Researcher: The target is a type II toxin-antitoxin system RelE/ParE family toxin from Brevundimonas.

Target sequence: MSFEIRFSVAARADQQRLLDFIGEKSPNAAEHAYSVLLDAFRQLTEFPLSGRSVGSSRVYVTRFGQGGYVIKYRVYDDVVLVSRIFHSRENWRR

Starting antibody Fv, numbered sequentially along each chain: VH: QVQLQQSGAELMKPGASVKISCKATGYTFTNHFMEWVKQRPGHGLEWIGEINPGIPLINYNEKFKGKATFTADTSSNTAYMQLSSLTSEDSAVYYCARSMNTGFAAMAYWGQGTSVTVSS VL: DIKMTQSPSSMYASLGERVTITCKASQDISKYLSWFQQKPGKSPKTLIYRASNLEDGVPSRFSGSGSGQDYSLTISSLEYEDMGIYYCLQVRSSPFTFGSGTKLEIK

Co-folded model of the target and the binder:
Amino acid sequence: MSFEIRFSVAARADQQRLLDFIGEKSPNAAEHAYSVLLDAFRQLTEFPLSGRSVGSSRVYVTRFGQGGYVIKYRVYDDVVLVSRIFHSRENWRR
Amino acid sequence: QVQLQQSGAELMKPGASVKISCKATGYTFTNHFMEWVKQRPGHGLEWIGEINPGIPLINYNEKFKGKATFTADTSSNTAYMQLSSLTSEDSAVYYCARSMNTGFAAMAYWGQGTSVTVSS
Amino acid sequence: DIKMTQSPSSMYASLGERVTITCKASQDISKYLSWFQQKPGKSPKTLIYRASNLEDGVPSRFSGSGSGQDYSLTISSLEYEDMGIYYCLQVRSSPFTFGSGTKLEIK
């Protein structure tokens, strides 16, 4: 049983911003970071409740290099709505 | 070589539905966004939305919600766009285009286009 | 939605001339802009992505520049094969939006 992933406007922009940042240092690292994000989204389609509950949202954390990515999302019906994506070292908790 | 082969031209009546195909070769179909674009003569280009088939992840332009529906068949590496309740406003050339390897919507590779004509 | 104002809508230029086409976004798009060329009866062809990155196989006479809201495409020395319609596209924020196009004709 699979869910569909959808992005908020902010989340789609977050993905592009984060991958551009790493890509300025290493284009190959940007492709690897993208594959890490794809794998996380795939996991959430199969196990949408695997992220930790934080208020009305959930947070799924990945690993990449010295840090990782933080995916903030909600689940409703058969949809996982990704609201934001952050690097783990950003101030995503504010 | 990345290639996107679209289905042929369609002549449709108002109120009908049409399904346009985009067969992808030369890359891992399930790892990349496929963008859909509408081109009307004299009206330029409009982004309809995108699908990443392997997840799946789907984003629609709000203007086209209810009009366009994206699906994909990962066994045949084919993306589909269905247009419902056709009117003359839907007469256009429709393109599929693949994003960059990072999911950036640069539309690096384009299909040849599918002409849809809606007439009574 | 981010509105892209492209100018001019059409232009007429001579071989060897330096040509500049502009796009102005209604808000900052952080260089998330692409340029496309479309020849009659053909699909669009990507020239430039991320404002200034030249796509593989595109002649070096094409260049892009800009930041914030203001972007331009320059052809340093116009060649006959450059005739067509040019479009910009912002991908900073969905829905992604195109400029209205610039038709380039050569004397």

Modeller: All structures and outcomes here come from computation, and none is an experimental measurement.

Researcher: What happens in the first trial, with heavy-chain I58→P and light-chain R50→Y?

Modeller: Predicted affinity decreases sharply. In the starting design, I58 in CDR-H2 makes a backbone hydrogen bond with target I5, and R50 in CDR-L2 forms a salt bridge with target D20. Proline has no backbone NH to donate and tyrosine has no positive charge, so either could be responsible. The variant cannot be placed reliably on the target.

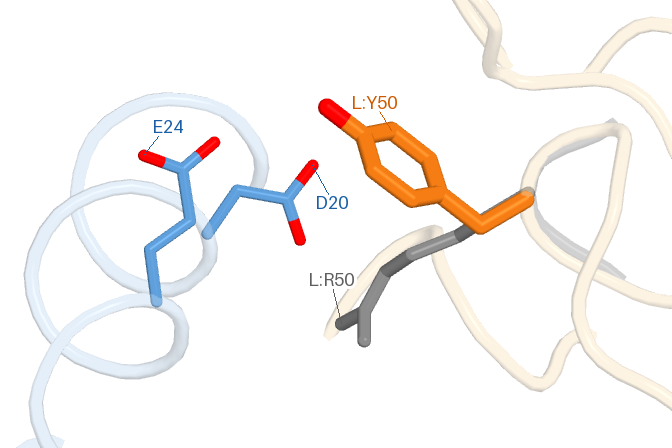
Light-chain R50→Y laid onto the earlier pose near target D20 and E24, with the old side chain gray, the new one orange and target residues blue. Dashes in these pictures mark polar contacts in a single prediction; the text counts only contacts that most of the models share.

Researcher: What about light-chain R50→E alone?

Modeller: The calculation strongly disfavors it, and again no dependable binding pose emerges. Glutamate would replace the salt bridge to target D20 with repulsion between like charges, which suggests that this position needs its positive charge. The starting design remains the incumbent.

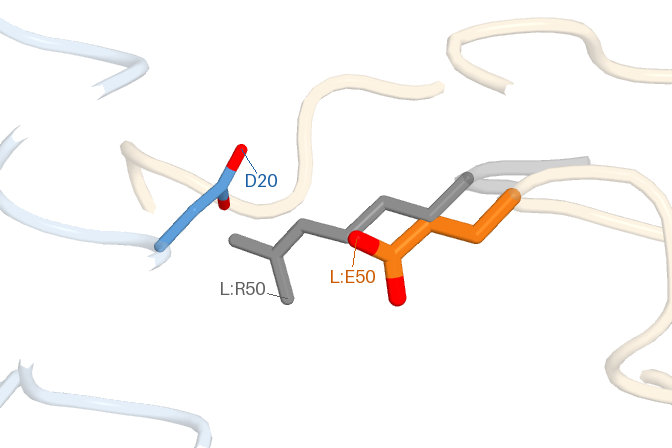
Light-chain R50→E beside target D20.

Researcher: And heavy-chain G54→Y with L57→F, both in CDR-H2?

Modeller: That is a poorer predicted binder. Y54 keeps the backbone hydrogen bond to target R42 and adds one to D39, while F57 lies against target I5 and F7 as leucine does. Elsewhere, however, heavy-chain F33 and G103 lose target R12, and N52 loses its hydrogen bond to target Y34. The bulkier rings may shift the antibody enough to cost more than they add.

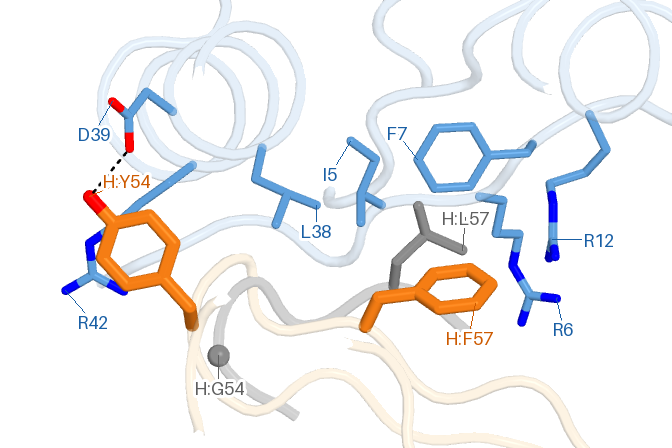
Heavy-chain G54→Y and L57→F, with target I5, F7, D39 and R42 among the residues drawn.

Researcher: How does heavy-chain L57→I fare?

Modeller: Predicted affinity increases, and this becomes the incumbent. Isoleucine retains the contacts with target I5 and F7 and also reaches F41. It is the same size as leucine but branches closer to the backbone, a shape that apparently suits this hydrophobic patch between strand and helix. Heavy-chain F104 also gains contact with target D20, though G103 loses its hydrogen bond to target R12.

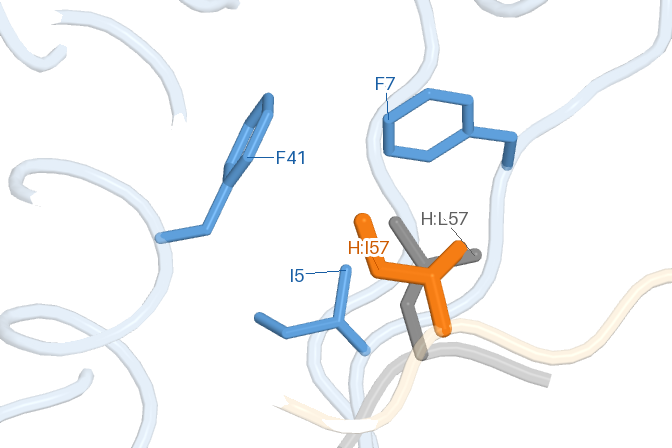
Heavy-chain L57→I with target I5, F7 and F41.

Researcher: At the same position, what does I57→M do?

Modeller: It is disfavored by the calculation, so isoleucine stays. Methionine holds on to target F7 but gives up I5 and F41. Hydrophobicity alone seems insufficient: a flexible, unbranched side chain probably fills this space less well than a compact, branched one.

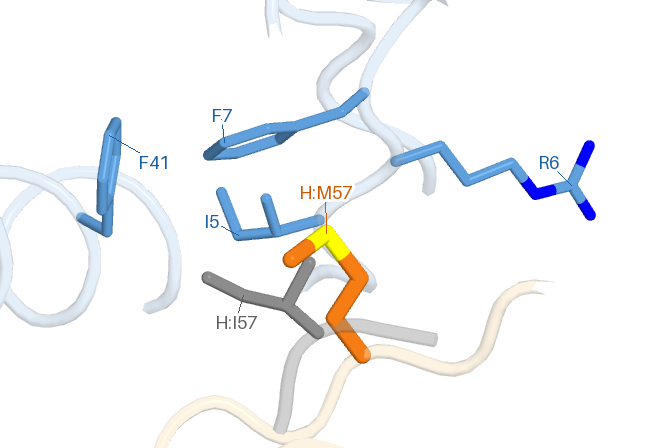
Heavy-chain I57→M near target I5, F7 and F41.

Researcher: Suppose we combine heavy-chain N101→I in CDR-H3 with light-chain F96→N in CDR-L3?

Modeller: The result is a much poorer predicted binder, with no trustworthy pose. In the incumbent, N101 has no persistent target contact and F96 only grazes target R12, so the contacts do not explain the drop. Either substitution might disturb loop shape or the pairing of the antibody chains.

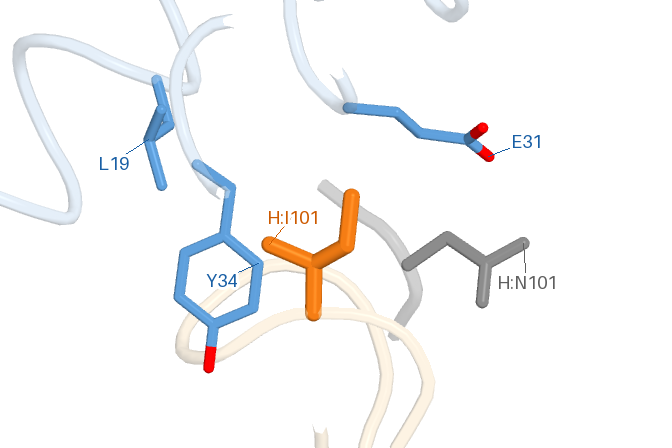
Heavy-chain N101→I near target L19, E31 and Y34.

Researcher: What comes of heavy-chain S99→G and T102→L, both in CDR-H3?

Modeller: Predicted affinity decreases. Leucine trades threonine's contact with target A30 for packing against E31 and Y34, and heavy-chain G54 gains a backbone hydrogen bond to target R42. Position 99 has no lasting contact before or after. These contacts offer no clear cause, although glycine could loosen the loop.

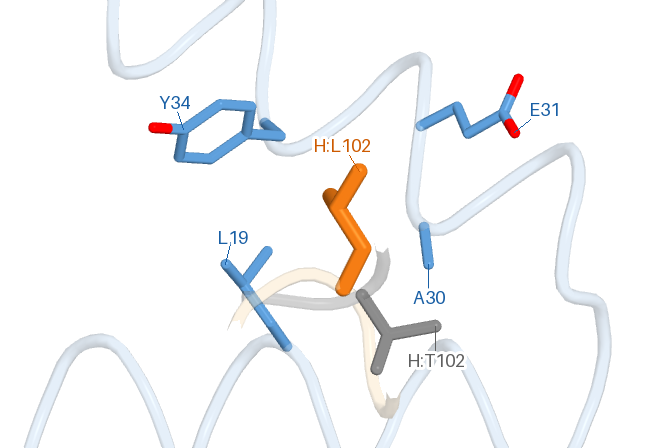
Heavy-chain T102→L with target L19, A30, E31 and Y34.

Researcher: And light-chain R92→Y with S94→L, in CDR-L3?

Modeller: Predicted affinity is essentially unchanged. R92 skims target A13 and Q16, and tyrosine only skims A13. S94 brushes target V9, whereas leucine rests against R12. Heavy-chain T30 and N31 also pick up hydrogen bonds to target R42, but the added contacts bring no net benefit, and the incumbent stands.

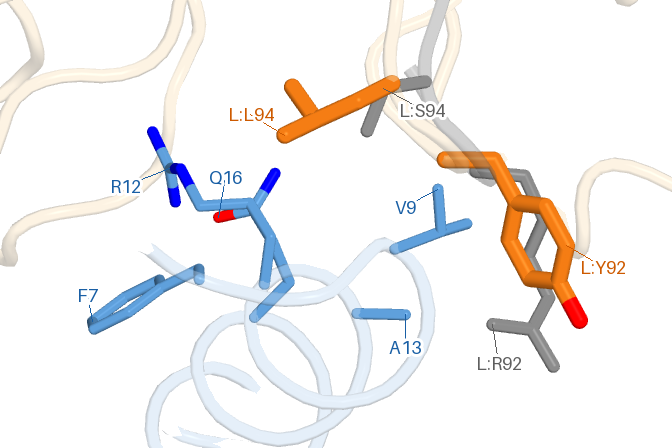
Light-chain R92→Y and S94→L near target V9, R12, A13 and Q16.

Researcher: What if heavy-chain T102→L is paired with N31→K in CDR-H1?

Modeller: The calculation favors this pair, and both substitutions are carried forward. L102 again moves from target A30 to E31 and Y34, where it can cover nonpolar side-chain surface. N31 lightly touches target Y34, L38 and R42, and lysine only Y34. Backbone hydrogen bonds are regained from heavy-chain P56 and I58 to target I5, and from G103 to target R12. Since leucine features in both this trial and the one with S99→G, its partner evidently matters, but neither isolates its contribution.

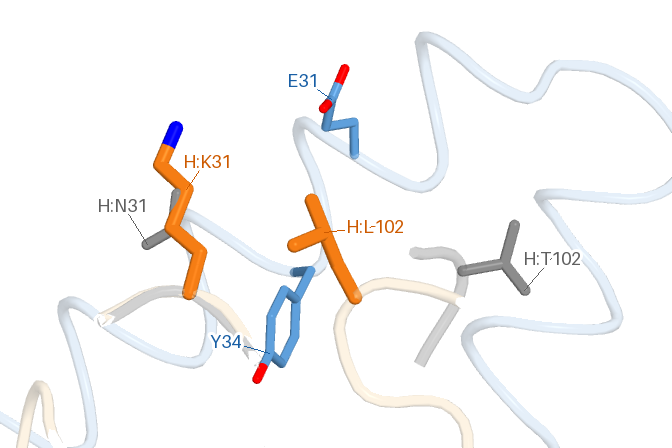
Heavy-chain N31→K and T102→L near target E31 and Y34, with the old binder laid onto the new pose.

Researcher: How about heavy-chain I58→T with L102→R?

Modeller: Predicted affinity decreases by a wide margin. T58 hydrogen-bonds to target E4, but the backbone bond to I5 disappears. R102 loses leucine's packing on target E31 and Y34 and finds no stable partner, despite the nearby acid. Heavy-chain I55 also loses target R42. Both substitutions replace a hydrophobic side chain with a polar one, and the blame cannot be divided.

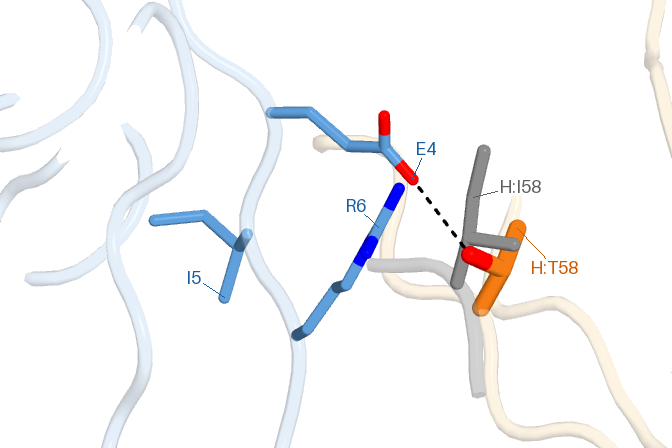
Heavy-chain I58→T beside target E4, I5 and R6.

Researcher: What is the effect of heavy-chain P56→I and N59→I, in CDR-H2?

Modeller: They are heavily disfavored by the calculation. P56 makes a backbone hydrogen bond with target I5, while isoleucine hardly reaches E4 or I5. N59 hydrogen-bonds to the backbone of target F7, which an isoleucine side chain cannot do, and I59 leans on R12 instead. Heavy-chain I57 and I58 also lose target F41 and I5, respectively. The loop's pairing with the target strand appears to unravel.

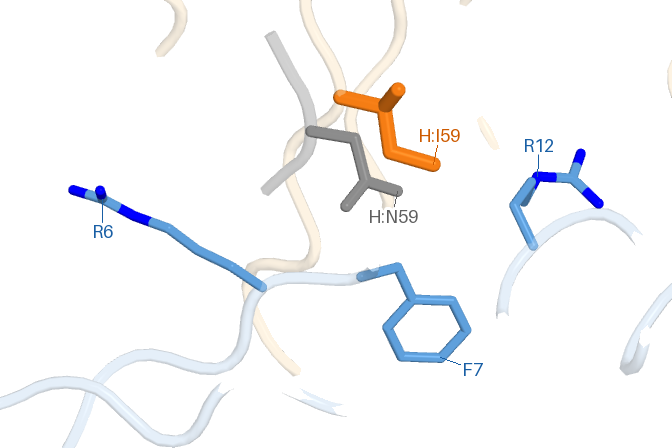
Heavy-chain N59→I near target R6, F7 and R12.

Researcher: In the same loop, what about heavy-chain N52→Q and I55→V?

Modeller: This is a better predicted binder and takes over as the incumbent. Glutamine preserves the hydrogen bond to target Y34 and is long enough to pack against L38. Valine keeps target I5 and F41 but relinquishes isoleucine's contacts with L38 and R42. Shortening one side chain while lengthening the other may improve the fit around L38, though neither is tested alone.

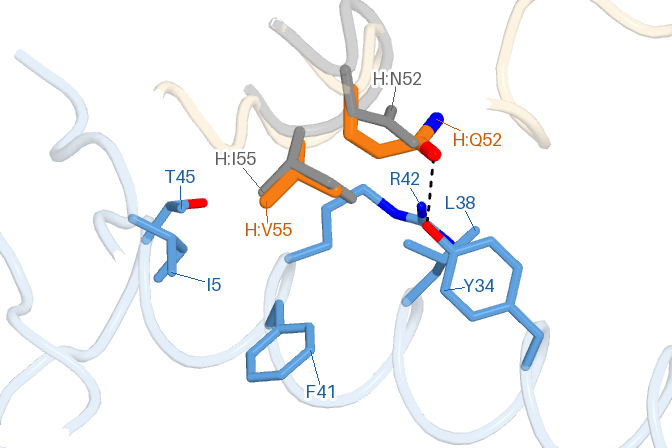
Heavy-chain N52→Q and I55→V with target I5, Y34, L38, F41 and R42.

Researcher: And heavy-chain L102→I with A105→H, in CDR-H3?

Modeller: The calculation rates it level with the incumbent, which stays. I102 keeps target E31 and exchanges Y34 for P27 and A30. H105 loses alanine's backbone hydrogen bond to target Q16, but heavy-chain N101 now bonds to target Q16 and Y34. Heavy-chain E50 and G103 lose contacts with target R12, and light-chain R50 loses a salt bridge to target E24. Gains and losses seem to cancel.

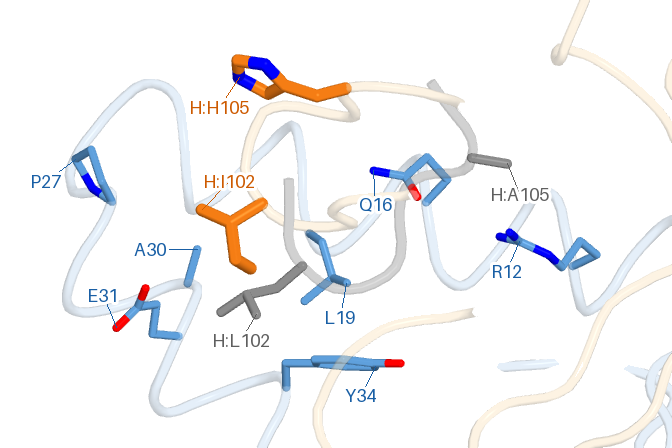
Heavy-chain L102→I and A105→H near target R12, Q16, P27, A30, E31 and Y34.

Researcher: What does heavy-chain G54→E with L102→Y give?

Modeller: It is neither a better nor a poorer predicted binder, and it is not adopted. G54 only just meets target R42, and glutamate settles against L38 without forming a salt bridge. Y102 adds target L19, P27 and A30 to leucine's contacts and hydrogen-bonds to Q15 and P27. Heavy-chain E50 and light-chain F96 stop packing against target R12, perhaps offsetting the wider coverage.

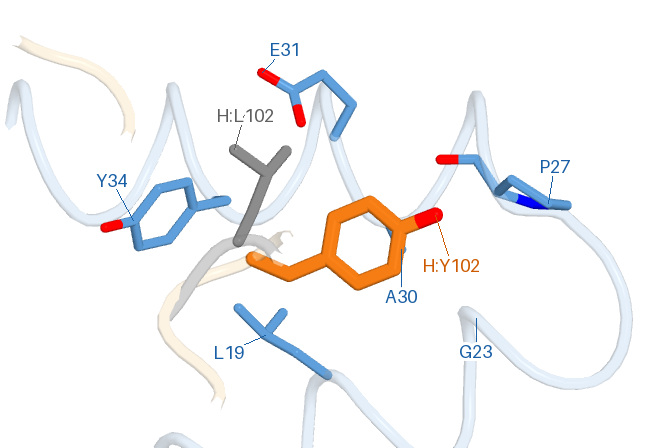
Heavy-chain L102→Y among target L19, G23, P27, A30, E31 and Y34.

Researcher: What happens with heavy-chain E50→N alone, in CDR-H2?

Modeller: There is a large decrease in predicted affinity. E50 packs against target R12 and forms a salt bridge with it, whereas the shorter, neutral asparagine makes no consistent contact. Heavy-chain F33 and G103 lose R12 too, and a new backbone hydrogen bond to it from light-chain V91 does not compensate. The glutamate probably positions this arginine for its other partners.

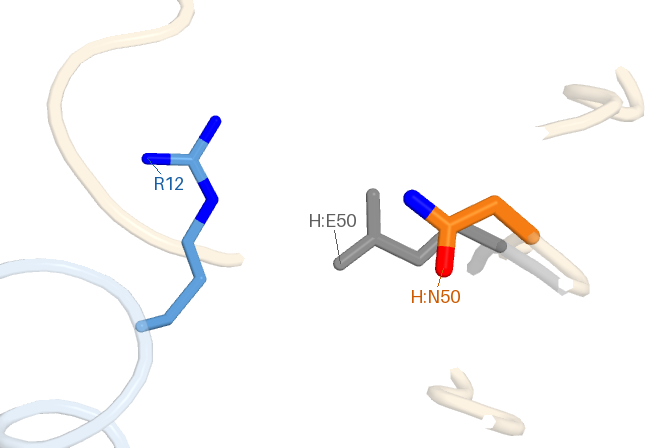
Heavy-chain E50→N beside target R12.

Researcher: And heavy-chain L102→W with light-chain S94→I?

Modeller: Predicted affinity stays about the same, so the incumbent is kept. Tryptophan extends beyond target E31 and Y34 to L19, G23, P27 and A30. I94 packs against target V9 and R12, where serine merely brushes V9. There is apparently room for larger side chains at both positions, without an evident reward.

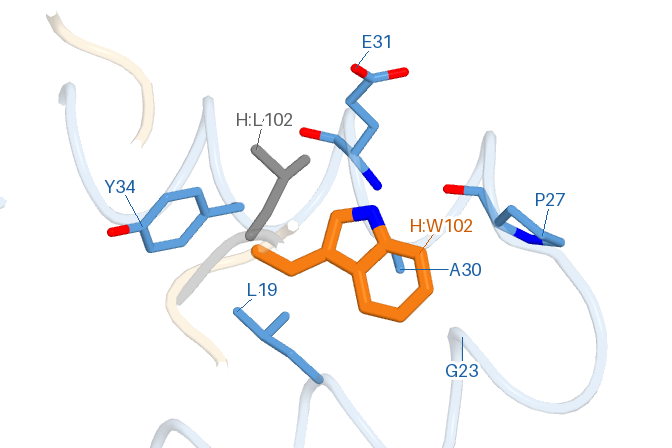
Heavy-chain L102→W among target L19, G23, P27, A30, E31 and Y34.

Researcher: Which design is best overall?

Modeller: The one carrying heavy-chain N31→K, N52→Q, I55→V, L57→I and T102→L, with the light chain unchanged. It is a far better predicted binder than the starting design, and its interface is modelled with confidence.

Final sequence: VH: QVQLQQSGAELMKPGASVKISCKATGYTFTKHFMEWVKQRPGHGLEWIGEIQPGVPIINYNEKFKGKATFTADTSSNTAYMQLSSLTSEDSAVYYCARSMNLGFAAMAYWGQGTSVTVSS VL: DIKMTQSPSSMYASLGERVTITCKASQDISKYLSWFQQKPGKSPKTLIYRASNLEDGVPSRFSGSGSGQDYSLTISSLEYEDMGIYYCLQVRSSPFTFGSGTKLEIK

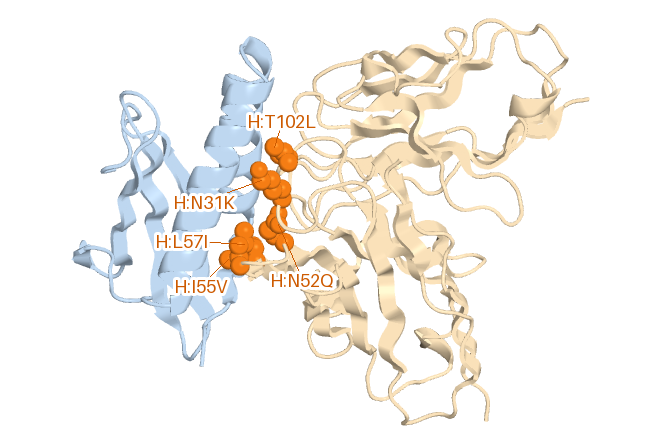
The whole final complex, with the target pale blue, the binder pale orange and side chains that differ from the start shown as orange spheres.

Researcher: What does this target want from a binder?

Modeller: The predictions favor complementary charges: glutamate at heavy-chain 50 for target R12, and arginine at light-chain 50 for target D20 and E24. In the final model, heavy-chain K31 also forms a salt bridge with target E31, while heavy-chain A105 and light-chain V91 hold target Q16 through backbone hydrogen bonds.

They also favor CDR-H2 lying along the target strand, with heavy-chain P56 and I58 bonding to target I5, and N59 to the backbone of target F7. Compact, branched side chains at heavy-chain 55 and 57 suit the patch of target I5, F7 and F41, with isoleucine at 57 the best-supported gain. Glutamine at heavy-chain 52 serves target Y34 and L38. Heavy-chain 102 accommodates hydrophobic or aromatic residues near target E31 and Y34, although nothing larger clearly improves on leucine.

The predictions argue against removing or reversing the charges at either position 50, using methionine at heavy-chain 57, or disturbing the strand pairing. Extra contacts from bulky side chains bring no predicted gain when those around target R12 are lost.